# Fitting a nanobody to a LysR-type helix-turn-helix domain

A helical surface that mixes charged side chains with small nonpolar ones poses a chemical problem: a binder must cover the nonpolar patches without stranding charges away from water. The target here, a bacterial HTH lysR-type domain-containing protein, presented such a surface. All structures and binding outcomes described are computed predictions, not assay results.

Target sequence: MEGLEIHCKVWLEREGKVVFGRGRLELLKGIQEYGSLAETARHLGMSYRAAWGRLKSSEDRLGLKLVEKVAGRGRGQRLNLTPLSQKLLQAFEELEQELTALLAARKARFDQHLDSLNNPIC

Starting nanobody: QVKLEESGGGLVQAGGSLRLSCAASERTSSVSLMAWFRQAPGAEREFVAVIPMTTGKAYYADSVKGRFTISRDNAKVTVYLQMNNLKREDTAVYFCAVYRQPRGYDPPDYTKYWGQGTQVTVSS

Here is the predicted structure of the unmutated complex.
Amino acid sequence: MEGLEIHCKVWLEREGKVVFGRGRLELLKGIQEYGSLAETARHLGMSYRAAWGRLKSSEDRLGLKLVEKVAGRGRGQRLNLTPLSQKLLQAFEELEQELTALLAARKARFDQHLDSLNNPIC
Amino acid sequence: QVKLEESGGGLVQAGGSLRLSCAASERTSSVSLMAWFRQAPGAEREFVAVIPMTTGKAYYADSVKGRFTISRDNAKVTVYLQMNNLKREDTAVYFCAVYRQPRGYDPPDYTKYWGQGTQVTVSS
């Protein structure tokens, strides 16, 4: 099928609740770049409250911290990714890349299933 | 806009080899995967090979498996296609593609960029 593209969504769940997905991935990447949830939310077009809520819900559902303040450094503290969130970010990106690669490689087989519909028996 | 510079095409005898390369004008962290596609005259563009920039675990079309090898150089944001044991049916324009890291989250922006193509011609 010319012009069609295959895409997928992937997310992590625990006990039927979303724990991590692209939205949280973008939050972590922004915090890594800007050191600030407020700045990250602004770049993503998301309210601060929405960004915080998503981050907090992931931490609650994991039972682990994804971000941490730099302890004892005073006003204007930065947010850092925890070692867990750094590994999660890397693992999730690798998964997305491999799924995208697999879908690109399988498109031809998908089209073969449809070729008889597009090319009637003559 | 990502710029792609393809090279390495040309005329080669059947059974011969060529090595294609494609450099992207992009940071490594902004590129998700790179791929090669090809298009013979009068045919649709077809998948050849793809490599994720993080893992390097490549996938190939059945028609080129065992003869072609895709590889990457993350520092140069460059992908290569080593083509061995070339056949007449490999004659095509070969296009490099870059899949950028998706942006956004609902729905994500899955942006893909194409090179201008490089001609590979396999003679008998």
């Amino acid at each position: 099928m010319e012009g069609l593209e295959i895409h997928c969504k992937v997310w992590l769940e625990r006990e039927g609740k979303v724990v991590f997905g692209r939205g949280r991935l973008e939050l972590l990447k922004g915090i890594q770049e800007y050191g600030s949830l407020a700045e990250t939310a602004r770049h993503l077009g998301m309210s601060y409250r929405a960004a915080w809520g998503r981050l907090k819900s992931s931490e609650d559902r994991l039972g682990l911290k994804l971000v941490e303040k730099v302890a004892g450094r005073g006003r204007g503290q930065r947010l850092n990714l925890t070692p867990l969130s750094q590994k999660l970010l890397q693992a999730f990106e690798e998964l997305e890349q491999e799924l995208t690669a697999l879908l690109a490689a399988r498109k031809a087989r998908f089209d073969q299933h449809l070729d008889s519909l597009n090319n009637p028996i003559c | 806009q990502v710029k792609l510079e393809e090279s390495g095409g040309g005329l080669v005898q059947a059974g011969g080899s060529l090595r294609l390369s494609c450099a992207a004008s992009e940071r490594t962290s902004s590129v998700s995967l790179m791929a090669w596609f090809r298009q013979a005259p009068g045919a649709e563009r077809e998948f050849v090979a793809v490599i994720p920039m993080t893992t390097g675990k490549a996938y190939y079309a059945d028609s080129v498996k065992g003869r072609f090898t895709i590889s990457r150089d993350n520092a140069k944001v460059t992908v290569y296609l080593q083509m061995n044991n070339l056949k007449r049916e490999d004659t095509a324009v070969y296009f490099c593609a870059v899949y950028r890291q998706p942006r956004g989250y609902d729905p994500p922006d899955y942006t893909k960029y194409w090179g201008q193509g490089t001609q590979v011609t396999v003679s008998s």

Initially, the binder's CDR1, CDR2 and framework lay along the target helix bearing Gln97, Ala101 and Ala105, while CDR3 reached toward target Arg22 and Lys9. Each round began from the best design so far.

## Round 1: L33G, Q101N, P102E

Combining L33G, Q101N and P102E gave a far poorer predicted binder, with no reliable pose. Binder Leu33 had covered target Thr100 and Ala101, Pro102 had engaged target Arg22, and Gln101 had contributed little contact. Glycine may have left a cavity, but no substitution was isolated.

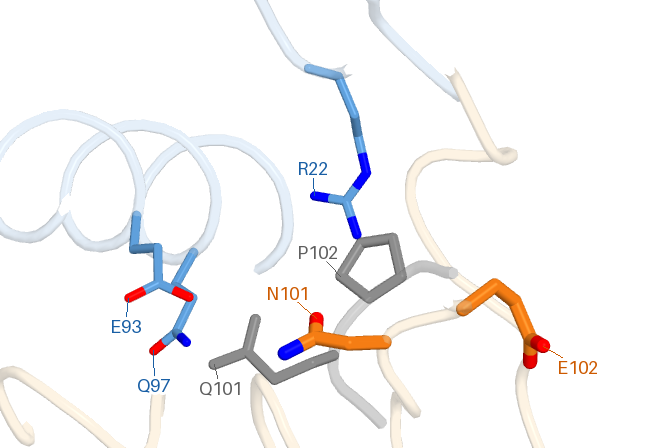
P102E and Q101N, with old side chains gray, new ones orange, and target Arg22, Glu93 and Gln97 blue. The close-ups each come from a single predicted structure, whose polar contacts are dashed; the text goes by what most predictions agree on, which may be fewer bonds.

## Round 2: P52V, R103P

With P52V and R103P, the modelled interaction became much weaker. Binder Pro52 had rested on target Ala101, while Arg103 only grazed target Arg22 and Glu26. The variant could not be placed confidently, and those modest contacts did not explain why.

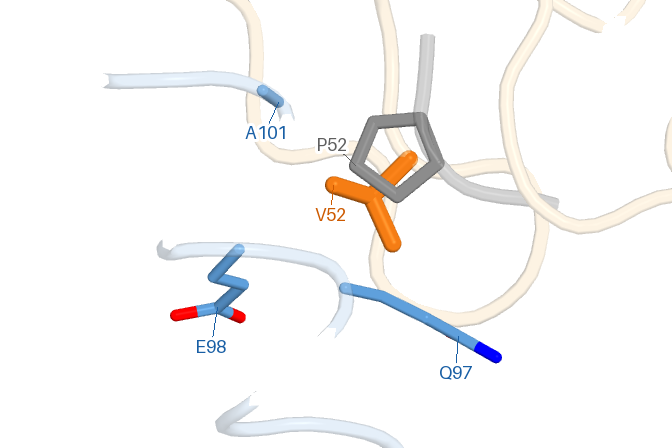
P52V beside target Gln97, Glu98 and Ala101.

## Round 3: P52S, G104H, D106P

The predicted effect of P52S, G104H and D106P was strongly negative, and no dependable complex emerged. Serine put a hydroxyl where proline had met target Ala101, histidine enlarged a residue whose backbone bonded to target Arg22, and Pro106 could not keep aspartate's salt bridge to target Lys9. Any might have contributed.

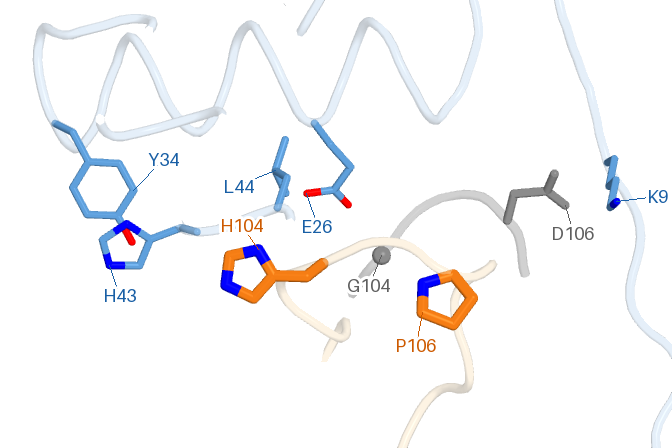
G104H and D106P with target Lys9, Glu26, His43 and Leu44.

## Round 4: S32A, G104S, Y105F

S32A, G104S and Y105F left predicted binding essentially unchanged and were not kept. Binder Ala32 still met target Gln97, and Ser104 preserved the backbone hydrogen bond to target Arg22. Phe105 exchanged target Arg22 for Leu44 while retaining Gly23 and Met46, suggesting that the tyrosine hydroxyl was dispensable.

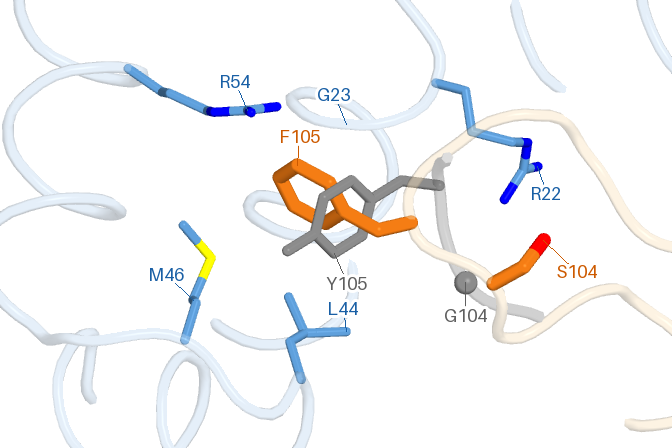
Y105F and G104S with target Arg22, Gly23, Leu44 and Met46.

## Round 5: L33Y, G104P, Y105G

Together, L33Y, G104P and Y105G greatly weakened the modelled interaction, leaving its geometry uncertain. Binder Tyr33 may have crowded target Thr100 and Ala101, and Pro104 may have distorted the backbone near target Arg22. Gly105 lacked the ring that had covered target Gly23 and Met46.

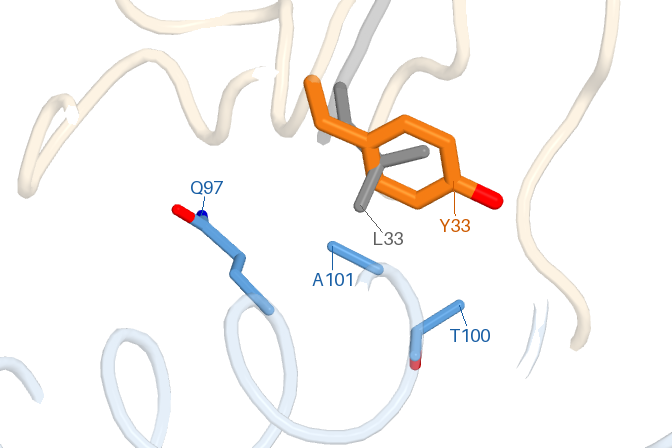
L33Y facing target Gln97, Thr100 and Ala101.

## Round 6: S32A, P52V, P107Y

S32A, P52V and P107Y produced a better predicted binder and were carried forward. Binder Ala32 stayed against target Gln97, Val52 met target Gln97 and Glu98 instead of Ala101, and Tyr107 reached target Lys9. Nearby, binder Lys57 gained contact with target Glu98. Valine plausibly suited the methylene groups of its polar neighbours, although its presence in round 2 argued against crediting it alone.

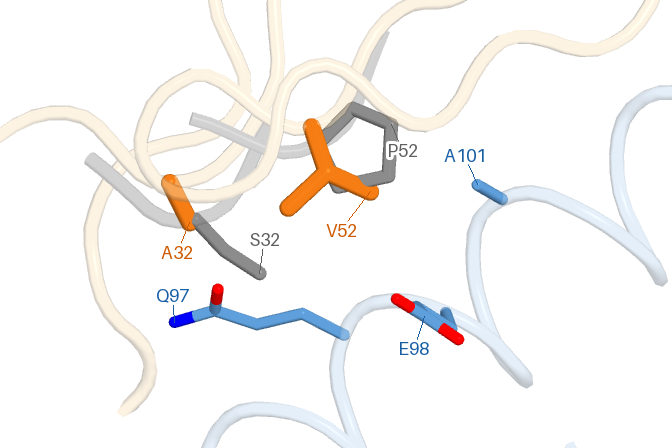
P52V and S32A with target Gln97, Glu98 and Ala101.

## Round 7: V52R, K57N

After V52R and K57N, the modelled interaction was far weaker, with no trustworthy arrangement. Binder Val52 and Lys57 had both leaned on target Glu98. Despite its complementary charge, arginine may have been too long, while asparagine removed a positive charge from this acidic patch.

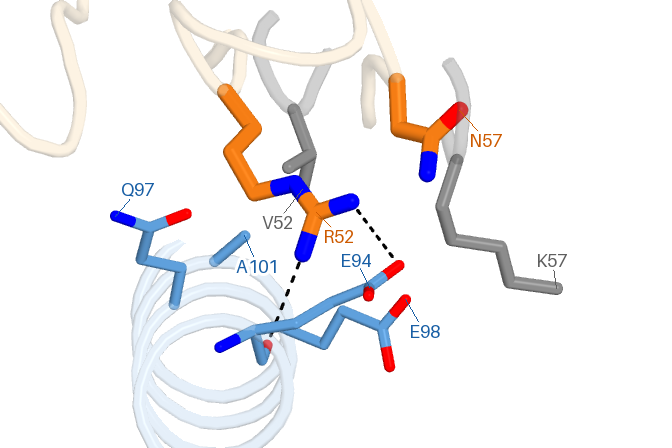
V52R and K57N near target Glu94, Gln97 and Glu98.

## Round 8: P102K, G104S

P102K and G104S had a positive predicted effect, and both were retained. Binder Lys102 largely gave up proline's hold on target Arg22, while Ser104 kept its backbone bond there. Between them, binder Arg103 gained salt bridges to target Glu26 and Glu33, though contacts with target Glu5 and Lys9 disappeared elsewhere. The benefit may therefore have come from rearranging the loop.

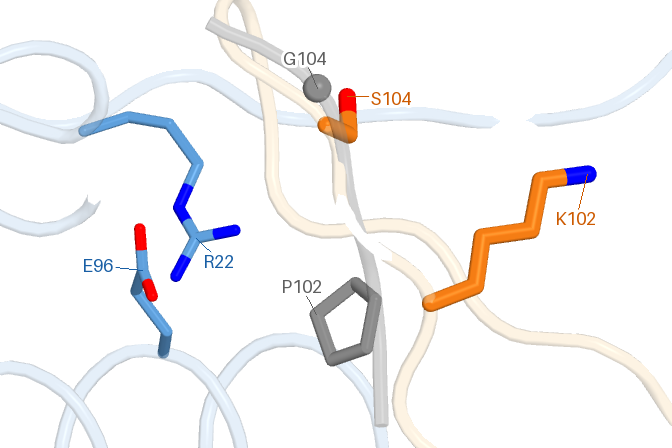
G104S and P102K with target Arg22 and Glu96.

## Round 9: Q101P, R103P, Y105L

Q101P, R103P and Y105L strengthened the modelled interaction and entered the best design so far. The prolines surrendered a hydrogen bond to target Glu93 and the recent salt bridges. Binder Leu105 traded tyrosine's hydrogen bonds with target Gly23 and Arg54 for packing against Glu26, Leu44 and Met46, and the Ser104 backbone bonded to target Glu26. Nonpolar contact and a stiffer loop perhaps outweighed the lost polar bonds.

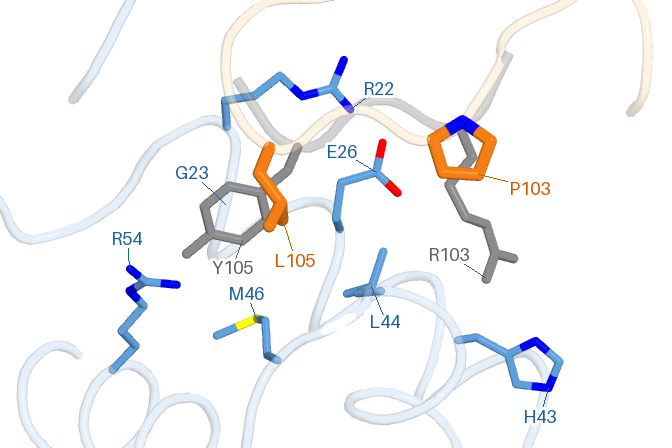
Y105L and R103P with target Gly23, Glu26, Leu44, Met46 and Arg54.

## Round 10: V52D, T54H

Introducing V52D and T54H made a poorer predicted binder. Binder Asp52 hydrogen-bonded to target Gln97 but lost valine's packing, Thr55 lost its bond to target Glu98, and His54 remained peripheral. A carboxylate so near that glutamate was probably unfavourable.

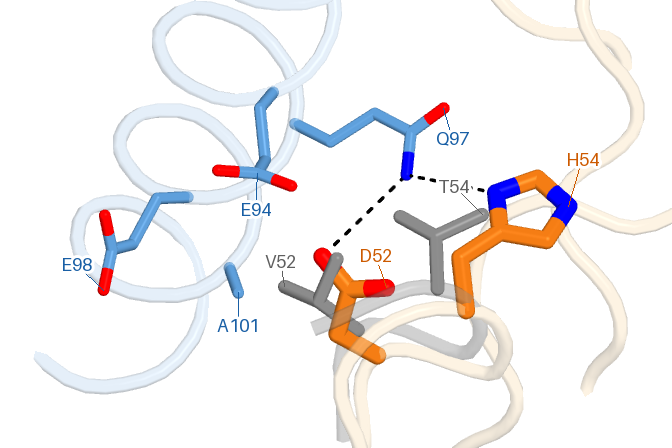
V52D and T54H beside target Glu94, Gln97 and Glu98.

## Round 11: A32G, T54A

The predicted effect of A32G and T54A was neutral, and neither was adopted. Binder Gly32 only brushed target Gln97, where alanine had packed, and Ala54, like threonine, scarcely reached the helix. Both side chains appeared to contribute little.

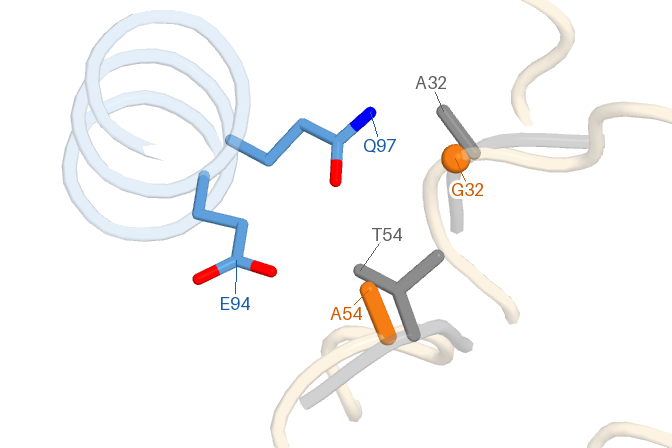
T54A and A32G with target Glu94 and Gln97.

## Round 12: Y59W, S104T

With Y59W and S104T, the modelled interaction stayed about as strong, so the design was left unchanged. Binder Trp59 covered target Ala101, Leu102 and Ala105, as tyrosine had, and added Glu98. Thr104 lost the backbone bond to target Glu26. These effects were perhaps small or offsetting.

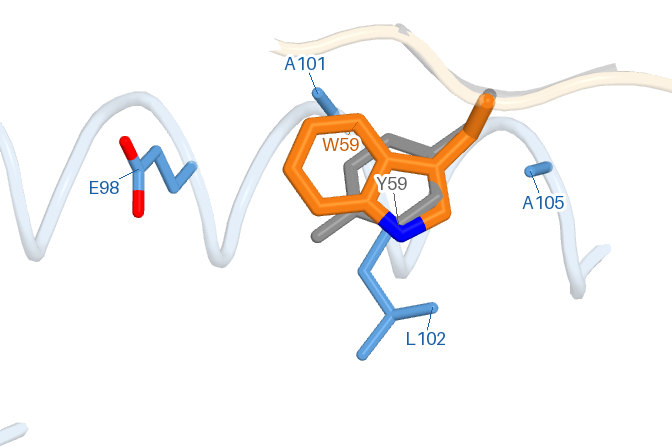
Y59W against target Glu98, Ala101, Leu102 and Ala105.

## Round 13: L33P, Y59F, Y99N

L33P, Y59F and Y99N yielded a much poorer predicted binder. Binder Pro33 kept contact with target Gln97 but lost Thr100 and Ala101, whereas Phe59 preserved tyrosine's contacts. Uncovering the helix was a plausible cause, although binder residue 99, marginal at the interface, might have supported CDR3.

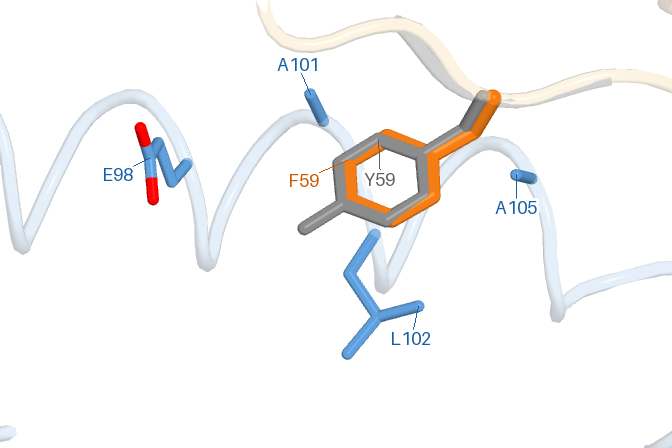
Y59F with target Glu98, Ala101, Leu102 and Ala105.

## Round 14: T54Y, Y59S, L105F

Under T54Y, Y59S and L105F, the modelled interaction grew weaker. Binder Tyr54 gained contacts with target Gln90 and Glu94, and Phe105 kept leucine's partners. Ser59, however, no longer reached target Leu102 or Ala105, making the missing ring the likeliest explanation.

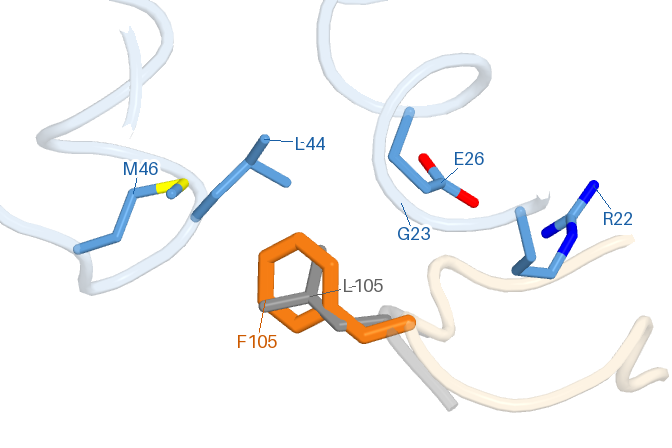
L105F near target Glu26, Leu44 and Met46.

## Round 15: A32L, L33W

A32L and L33W had a large negative predicted effect. Binder Leu32 extended to target Glu96, while Trp33 reached target Ala104 and bonded to the Thr100 backbone. Yet the nanobody shifted, losing hydrogen bonds to target Glu98 and Glu26. The added bulk probably disturbed the wider fit.

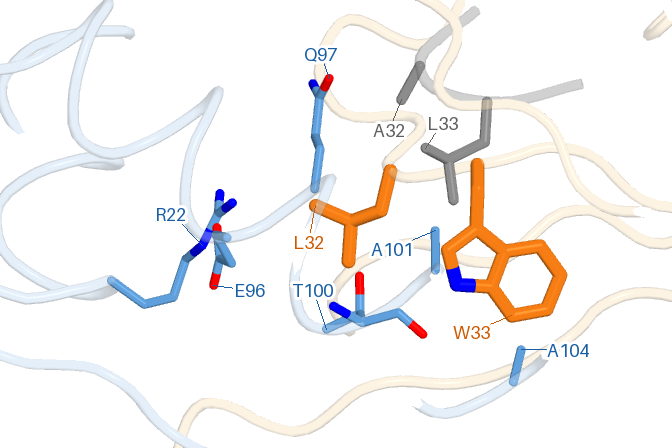
L33W and A32L with target Glu96, Gln97, Thr100, Ala101 and Ala104.

## Round 16: L33F, L105M, Y110I

The variant carrying L33F, L105M and Y110I was a poorer predicted binder. Binder Phe33 lost target Gln97, Met105 exchanged target Met46 for Gly23, and Ile110 hardly reached target Thr100, where tyrosine had rested. New hydrogen bonds from CDR2 apparently did not compensate for the reduced packing.

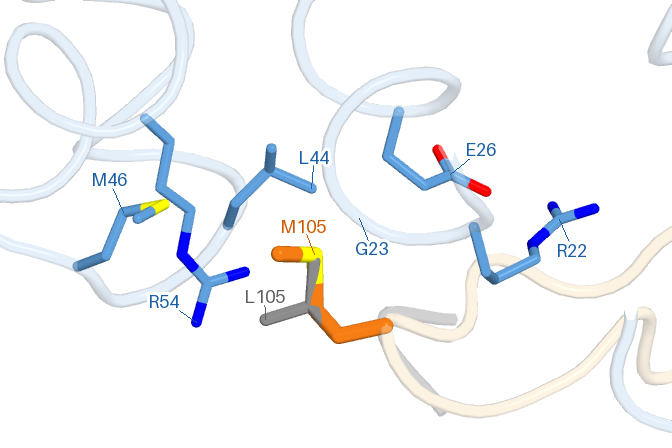
L105M with target Gly23, Glu26, Leu44 and Met46.

## What the predictions favor

The best design overall came from round 9 and carried S32A, P52V, Q101P, P102K, R103P, G104S, Y105L and P107Y. It was a far better predicted binder than the start, with a confidently modelled interface.

Final nanobody: QVKLEESGGGLVQAGGSLRLSCAASERTSSVALMAWFRQAPGAEREFVAVIVMTTGKAYYADSVKGRFTISRDNAKVTVYLQMNNLKREDTAVYFCAVYRPKPSLDYPDYTKYWGQGTQVTVSS

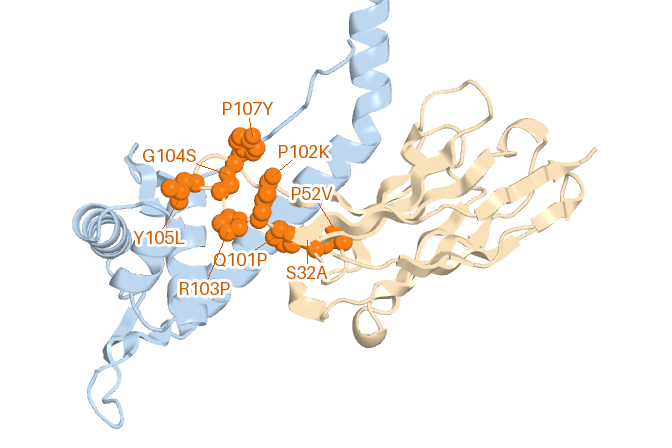
The final complex, with the target pale blue, the binder pale orange and substituted side chains as orange spheres.

Because substitutions came in groups, preferences at single positions remain inferences. The predictions favored close nonpolar coverage of the target helix from Gln97 to Ala105: leucine at binder position 33, an aromatic ring at 59 and a compact, uncharged residue at 52, supported by Phe47, Val50 and Tyr110. At the edges, binder Thr55 and Asp62 paired with target Glu98 and Arg109. In CDR3, they favored a proline-rich loop presenting a nonpolar residue such as Leu105 to target Leu44 and Met46.

Binder positions 32 and 54 tolerated trimming. The predictions argued against glycine, proline or aromatic bulk at 33, either charge at 52, and very small side chains at 59 or 105.